A binder to this helix-hairpin-helix domain-containing protein from Actinomycetota faces a chemically mixed site. Charged side chains, which are costly to bury without partners, lie among nonpolar patches and a short loop with exposed backbone. The binder, a nanobody, must accommodate all of these at once.

Target sequence: MKKPKKSNQDLDISQAELDRYESLDREWREYGISAPARRALVDAKLYKVSDLRKISQSDLEDLHGMGKSAVARLKVLMNAKKIKFLP

Starting nanobody sequence: QVQLQESGGGLVQPGGSLRLSCAASGLTFTGVTASWYRQAPGKERELVATTFGPDGITQYADSVKGRFTISRDNAKNTVSLQMNSLKPEDTAVYYCNLKRYYYYGSEEYWGQGTQVTVSS

This is the structural model for those sequences.
């Protein structure tokens, strides 16, 4: 049985992580959400507009990478789809 | 090379209507967020209307709600702004704006503007 020599230490975690975000953030890209905000949403396990029911407004605003313009866009989108934050 | 051409501006009496059009060349229009901005003399440029998302969600400034309607035609690469019940305070240069989001960033384009003047 061959042991991998240093292969685990040289993993391209960055490329694998980029591929993961790209596969998960499509709906956010379609609605024009900025890259930092899309990463924040995916890290919080929010992949669809309907998932915003799972978070409060204050918690959303506190996510790292969630800027004011992104929050404003998300609120317009939520209103159009009749989705509300957690109380 | 992406180019935006606005048209439809002009002089109109209060209560009148105008329809602005913005034709885009050099890009695929699907997947872009399309907006109209305006700037009156001595004031900052402000968002008037935007349409975004695959289902065409719209957003309007409070001052134009119920009077202005943004629409888009992806086949013709155009976005339009129907402006009804115009008021003197609507007088401004109107700018077309297109923005596309990629995973790594965004592209943003502006037209040169078209003058709308509402005066009796």
């Amino acid at each position: 049985m061959k042991k991998p020599k240093k292969s685990n230490q040289d993993l391209d975690i960055s490329q694998a992580e980029l591929d993961r975000y790209e596969s998960l953030d499509r709906e956010w890209r379609e609605y024009g959400i900025s890259a930092p905000a899309r990463r924040a949403l995916v890290d919080a396990k929010l992949y669809k507009v309907s998932d915003l029911r799972k978070i409060s407004q204050s918690d959303l605003e506190d996510l790292h990478g969630m800027g004011k313009s992104a929050v404003a866009r998300l609120k317009v989108l939520m209103n159009a789809k009749k989705i509300k934050f957690l109380p | 090379q992406v180019q935006l051409q606005e048209s439809g501006g002009g002089l109109v009496q209060p209560g009148g209507s105008l329809r602005l059009s913005c034709a885009a060349s050099g890009l695929t229009f699907t997947g872009v967020t399309a907006s109209w901005y305006r700037q009156a003399p001595g004031k900052e440029r402000e968002l008037v209307a935007t349409t975004f998302g695959p289902d065409g969600i719209t957003q309007y400034a409070d001052s134009v709600k119920g009077r202005f309607t943004i629409s888009r035609d992806n086949a013709k690469n155009t976005v339009s702004l129907q402006m009804n019940s115009l008021k003197p305070e609507d007088t401004a240069v109107y700018y077309c704006n297109l923005k596309r989001y990629y995973y790594y960033g965004s592209e943003e384009y502006w037209g040169q503007g078209t003058q709308v003047t509402v005066s009796s």

Numbering is sequential along each chain and follows no antibody scheme. All structures and outcomes below are model predictions, plausible but unverified by experiment.

Initially, the binder's CDR2 gathers around target Tyr31, while its CDR3 meets the target's Gly32–Ser34 loop and Arg38. Each candidate carries one or more replacements in the binder and is compared with the parent sequence, the best design up to that point.

## Candidate 1: positions 52 and 55

For p.Phe52Tyr/p.Asp55Ile, the predicted verdict is a large loss. In the parent, CDR2 Phe52 rests against target Tyr31, Arg73 and Val76, while binder Asp55 hydrogen-bonds to Tyr31 and forms a salt bridge with target Lys81. Isoleucine can make neither bond. The candidate cannot be placed reliably, and the added hydroxyl at 52 cannot be judged separately.

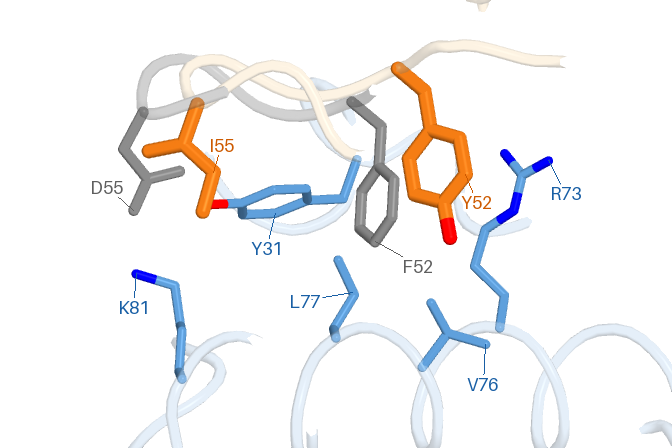
The p.Phe52Tyr/p.Asp55Ile site near target Tyr31, Arg73 and Lys81, with old side chains gray, new ones orange and target residues blue. Each close-up shows one of several predicted models, with close polar atoms joined by dashes; the discussion ignores those that don't recur across predictions.

## Candidate 2: position 103

With p.Tyr103Arg, the predicted interaction is essentially unaffected. This CDR3 residue trades contact with target Leu18 and Tyr21 for salt bridges to Asp19 and Glu22, keeping its backbone hydrogen bond to Arg38. Charge pairing may merely offset the lost aromatic contact. The parent stays.

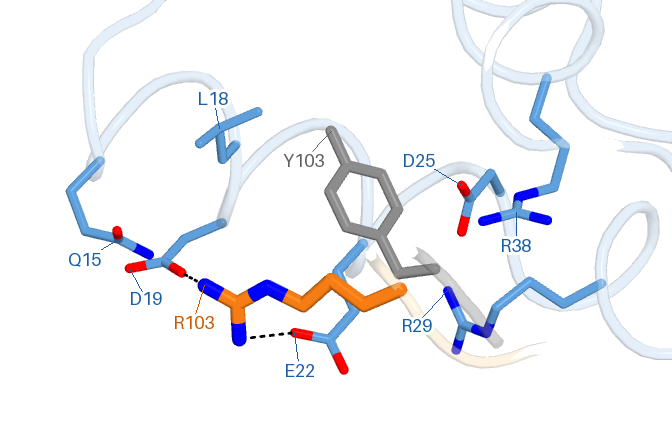
The p.Tyr103Arg replacement beside target Leu18, Asp19, Glu22 and Arg38.

## Candidate 3: position 55

The p.Asp55Phe candidate's modelled grip is far looser than before, and its position is uncertain. A phenyl ring offers target Tyr31 and Lys81 neither a hydrogen-bonding oxygen nor a negative charge, which probably explains the loss.

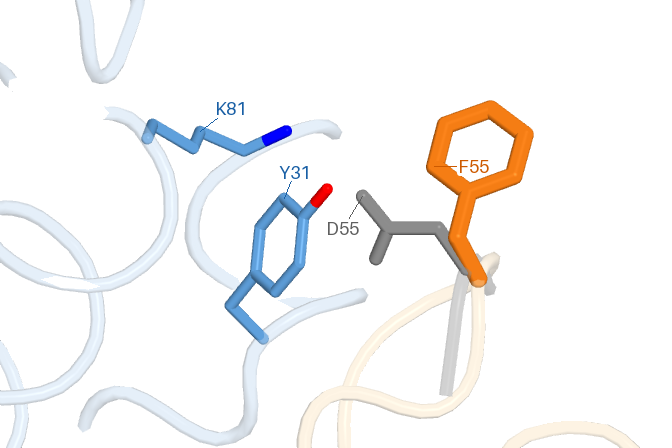
The p.Asp55Phe candidate laid onto the earlier pose, with target Tyr31 and Lys81.

## Candidate 4: position 52

Computationally, the binder carrying p.Phe52Gly binds less well than the parent, with no dependable placement. Glycine removes the ring that covers target Tyr31, Arg73 and Val76, presumably leaving a gap and a more flexible CDR2.

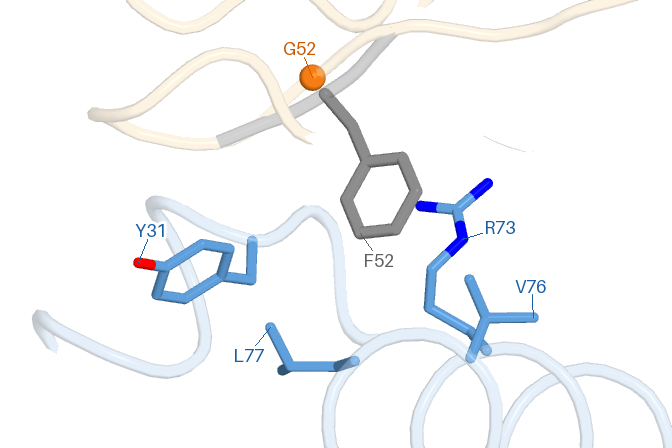
The p.Phe52Gly candidate laid onto the earlier pose, with target Tyr31, Arg73 and Val76.

## Candidate 5: position 33

Were the binder to take on p.Thr33Val, predicted binding would improve. CDR1 Thr33 only grazes target Gly32 and Arg73, whereas valine settles against Arg73. Exchanging a hydroxyl for a methyl may suit the aliphatic part of that arginine. The gain comes although binder Tyr101 loses its hydrogen bond to Gly32 and binder Tyr103 leaves Leu18 and Tyr21. Val33 is carried forward.

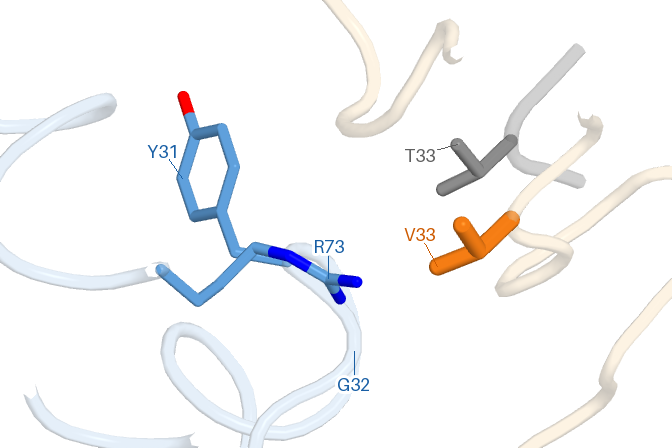
The p.Thr33Val replacement near target Tyr31, Gly32 and Arg73.

## Candidate 6: positions 33 and 101

The p.Val33His/p.Tyr101Lys candidate shows a large loss of predicted affinity and no trustworthy pose. Histidine is bulkier and more polar than the valine beside target Arg73. Lysine removes the CDR3 ring lying along the target's Gly32–Ser34 loop and brings positive charge to an arginine-rich area. Either could be responsible.

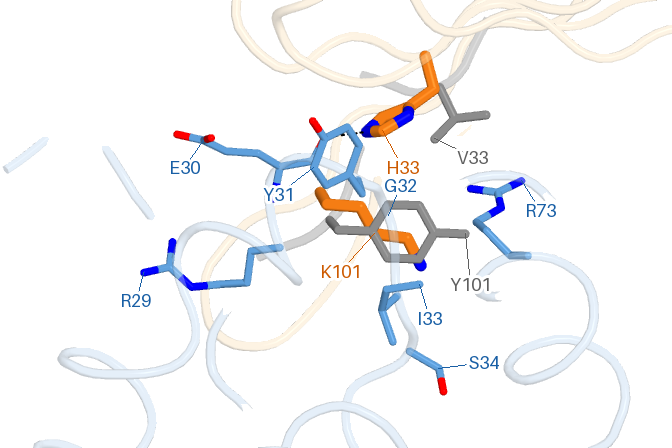
The p.Val33His/p.Tyr101Lys site with target Gly32, Ile33, Ser34 and Arg73.

## Candidate 7: position 55

For p.Asp55Ile alone, the computed verdict is a large loss, without a reliable pose. This replacement is therefore damaging even with Phe52 intact. Branched and aromatic hydrophobes fare alike here, suggesting that the aspartate's polar bonds to target Tyr31 and Lys81 are what matter.

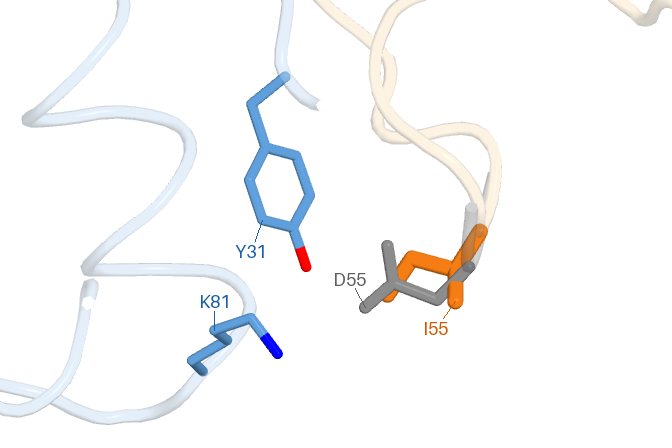
The p.Asp55Ile replacement beside target Tyr31 and Lys81.

## Candidate 8: position 31

With p.Gly31Phe, the predicted interaction benefits greatly. The CDR1 glycine scarcely reaches target Glu30, but phenylalanine lies across Arg26, Arg29 and Glu30. These charged residues have methylene segments that a ring can cover while their tips stay hydrated, a likely source of the gain. Binder Gly53 also acquires a backbone-to-backbone hydrogen bond with Glu30. Phe31 joins the parent sequence.

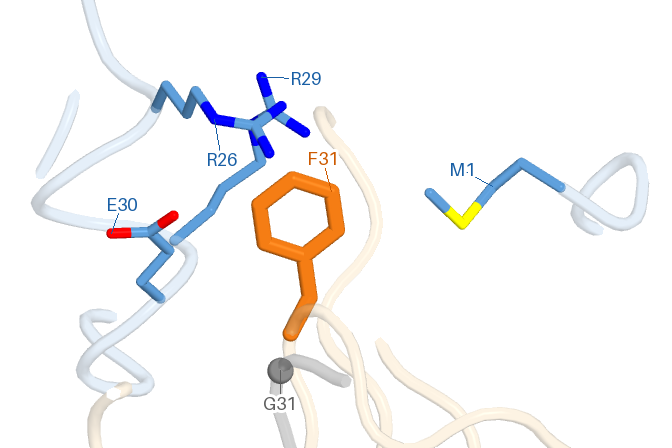
The p.Gly31Phe replacement with target Arg26, Arg29 and Glu30.

## Candidate 9: positions 33 and 104

The p.Val33His/p.Tyr104Leu candidate's expected grip is much looser, and its placement is unresolved. In this parent, binder Val33 only brushes target Tyr31, Gly32 and Arg73. CDR3 Tyr104 lies against target Pro4 and Lys6 and hydrogen-bonds to their backbone, which a leucine side chain cannot do. Histidine at 33 again accompanies a loss, but is not tested alone.

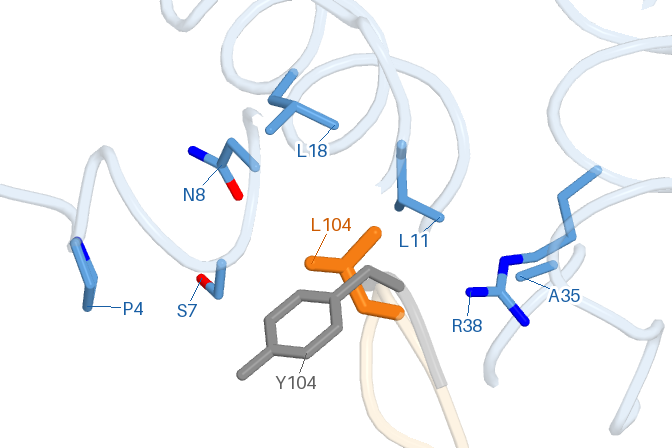
The p.Tyr104Leu replacement with target Pro4, Leu11, Leu18 and Arg38.

## Candidate 10: position 53

Computationally, the binder carrying p.Gly53Arg compares very unfavorably with the parent and finds no convincing pose. CDR2 Gly53 comes close enough to target Glu30 for their backbones to hydrogen-bond. Arginine could in principle pair with the glutamate, but there is probably no room for it.

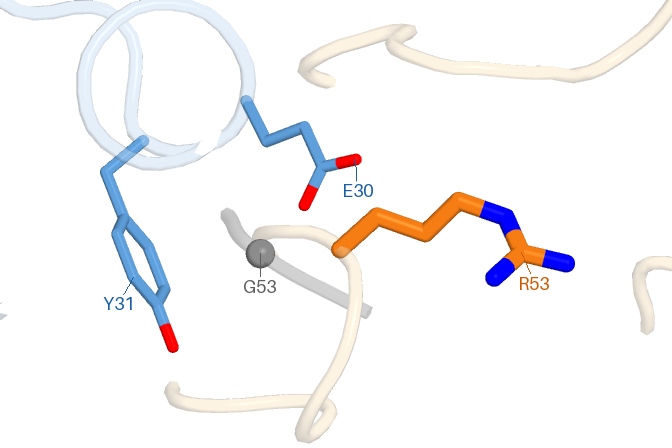
The p.Gly53Arg replacement near target Glu30 and Tyr31.

## Candidate 11: positions 55 and 104

Were the binder to take on p.Asp55Phe/p.Tyr104Arg, predicted binding would fall sharply, leaving the pose in doubt. It gives up both the aspartate that bonds to target Tyr31 and Lys81 and the tyrosine beside target Pro4 and Lys6. Since p.Asp55Phe alone is already very harmful, little can be learned about Arg104.

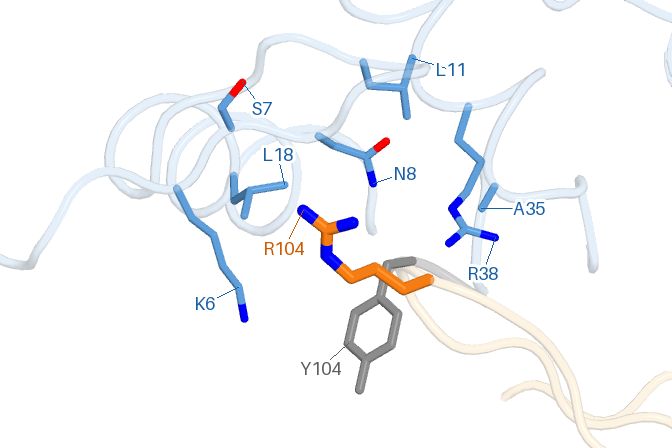
The p.Tyr104Arg replacement with target Lys6, Leu11, Leu18 and Arg38.

## Candidate 12: positions 102 and 103

The p.Tyr102Leu/p.Tyr103Arg candidate shows a gain in predicted affinity. Both CDR3 positions keep their backbone hydrogen bonds to target Arg38, although 102 loses contact with target Pro4. Where Tyr103 rests on target Glu22 and Arg29, arginine runs along Leu18 and Glu22 and forms salt bridges with Asp19 and Glu22.

Elsewhere, binder Val33 regains contact with target Arg73, while binder Tyr101 meets Ser34 and bonds through its backbone to Arg29. Arg103 alone is neutral in the starting design, so the gain may depend on Leu102 or on the intervening CDR1 changes. Both replacements are carried forward.

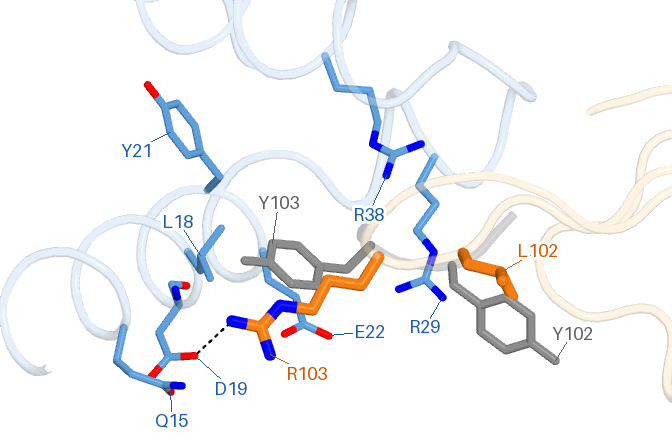
The p.Tyr102Leu/p.Tyr103Arg site with target Leu18, Asp19, Glu22 and Arg38.

## Candidate 13: position 31

For the reversion p.Phe31Gly, the predicted verdict is a large loss. The ring's cover of target Arg26, Arg29 and Glu30 gives way to glancing contacts. Binder Tyr101 also loses its hydrogen bonds to target Arg29 and Gly32, suggesting that Phe31 helps seat CDR3.

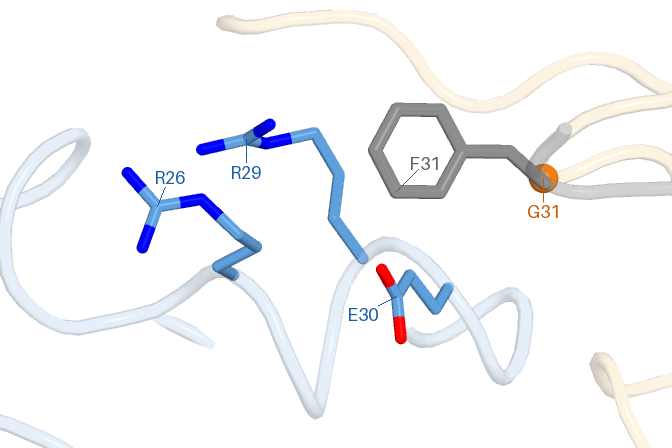
The p.Phe31Gly replacement beside target Arg26, Arg29 and Glu30.

## Candidate 14: position 102

With p.Leu102Tyr, the modelled interaction suffers, so leucine contributes in this background. Either residue bonds to target Arg38 through its backbone, and that contact cannot explain the difference. The effect may be indirect: with tyrosine, binder Arg103 loses its salt bridge to target Asp19, and binder Ile57 leaves target Tyr31.

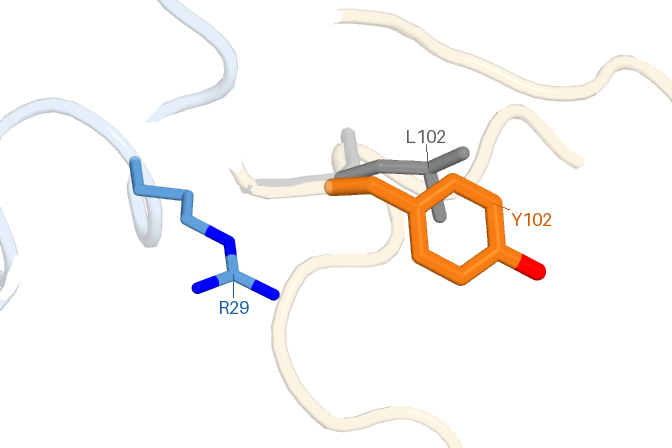
The p.Leu102Tyr replacement near target Arg29.

## Candidate 15: position 31

The p.Phe31Ser candidate's predicted grip is looser than the parent's. Serine reaches target Arg29 but appears too small to cover Arg26 and Glu30. Binder Tyr101 again loses its bonds to target Arg29 and Gly32, and binder Arg103 parts from target Leu18.

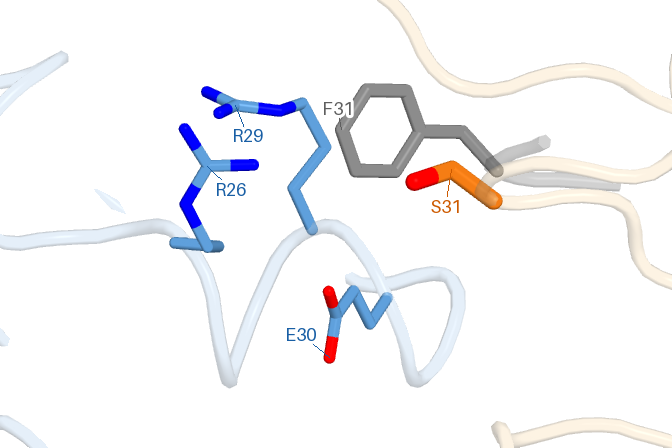
The p.Phe31Ser replacement with target Arg26, Arg29 and Glu30.

## Candidate 16: position 57

Computationally, the binder carrying p.Ile57Val binds comparably to the parent. The shorter CDR2 side chain loses target Tyr31 but still touches Leu77 and Ala80, which seems sufficient on this nonpolar patch. Ile57 is retained.

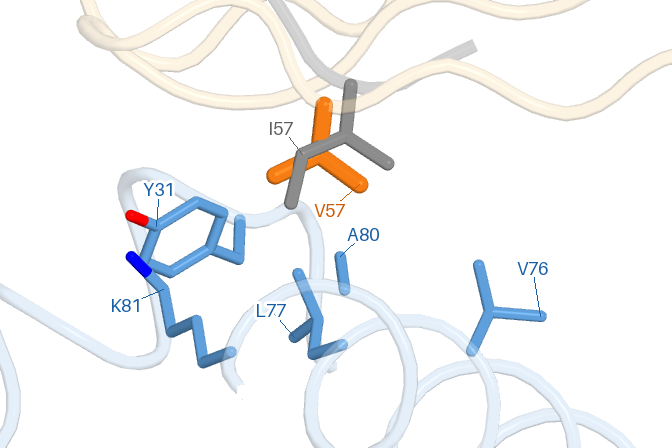
The p.Ile57Val replacement near target Tyr31, Leu77 and Ala80.

## Candidate 17: position 53

Were the binder to take on p.Gly53Tyr, a large loss of binding would be expected, with no credible pose. Gly53 now only skims target Glu30 and Tyr31, yet tyrosine fares as poorly as arginine. Limited space, or a backbone shape that needs glycine, would explain both results.

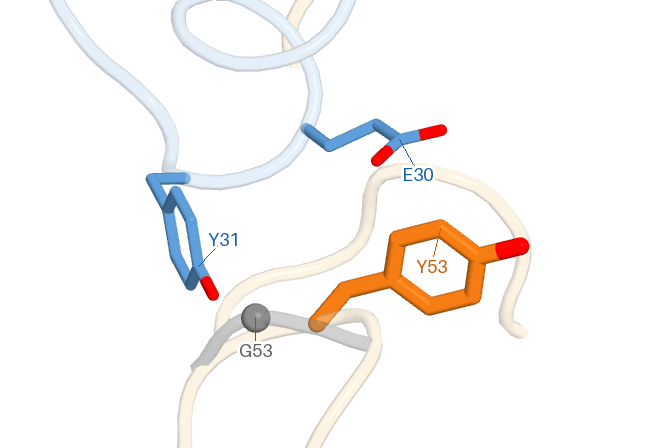
The p.Gly53Tyr replacement beside target Glu30 and Tyr31.

## Candidate 18: positions 57 and 102

The p.Ile57Tyr/p.Leu102Tyr candidate shows a large loss of predicted affinity and cannot be positioned with confidence. Tyr102 alone causes a smaller loss, so Tyr57 probably adds to it, perhaps by crowding the space that isoleucine fills against target Tyr31, Leu77 and Ala80.

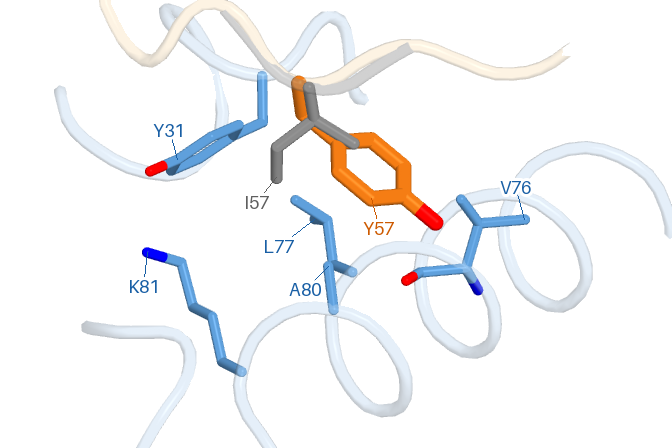
The p.Ile57Tyr replacement laid onto the earlier pose, with target Tyr31, Leu77 and Ala80.

## Candidate 19: position 31

For p.Phe31Met, the computed verdict is a loss. Methionine keeps contact with target Arg29 and Glu30 but misses Arg26, and binder Tyr101 once more loses its bonds to Arg29 and Gly32. Hydrophobicity alone seems unable to replace a broad, rigid ring.

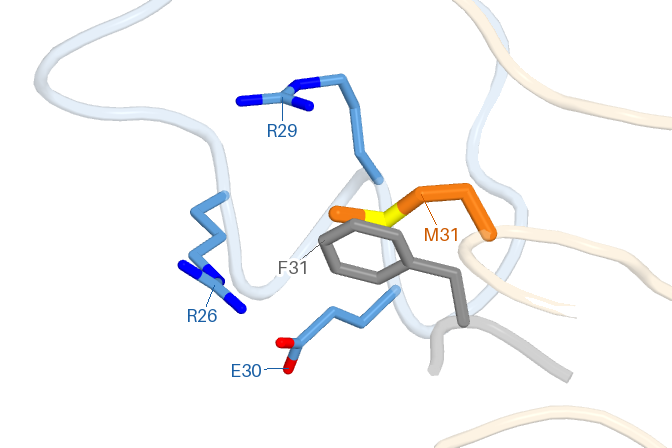
The p.Phe31Met replacement with target Arg26, Arg29 and Glu30.

## The resulting design

The best design overall is candidate 12, which carries p.Gly31Phe/p.Thr33Val/p.Tyr102Leu/p.Tyr103Arg relative to the start. It is predicted to bind far better than the starting nanobody, and its interface is modelled with confidence.

Final sequence: QVQLQESGGGLVQPGGSLRLSCAASGLTFTFVVASWYRQAPGKERELVATTFGPDGITQYADSVKGRFTISRDNAKNTVSLQMNSLKPEDTAVYYCNLKRYLRYGSEEYWGQGTQVTVSS

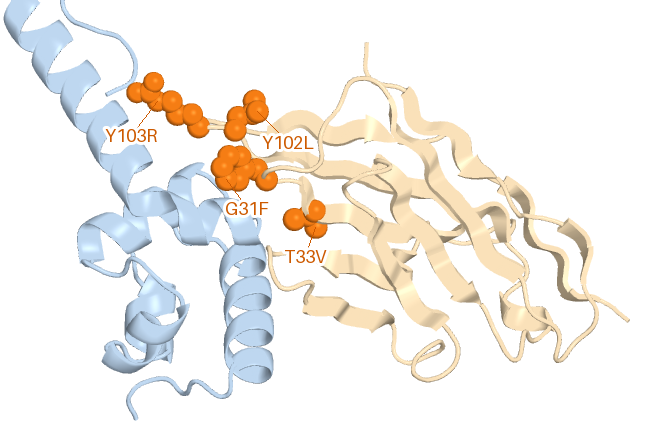
The final complex, with the target pale blue, the binder pale orange and side chains differing from the start as orange spheres.

In CDR1, the predictions favor phenylalanine at 31, spanning target Arg26, Arg29 and Glu30, and a small nonpolar valine at 33 against target Arg73. In CDR2, they favor a ring at 52 over target Tyr31 and Val76, glycine at 53, aspartate at 55 for target Tyr31 and Lys81, and isoleucine or valine at 57 against target Leu77 and Ala80.

In CDR3, the favored design lays Tyr101 along the target's Gly32–Ser34 loop and bonds to target Arg38 through the backbone of 102 and 103. Leucine is preferred to tyrosine at 102. Arginine at 103 complements target Asp19 and Glu22, though it brings no predicted gain by itself.

The predictions most clearly disfavor hydrophobes at binder position 55, bulk at 53, and loss of the rings at 31 and 52. Histidine at 33, tyrosine at 52 or 57, and replacements at 101 or 104 appear only in unfavorable combinations, so their individual costs remain uncertain.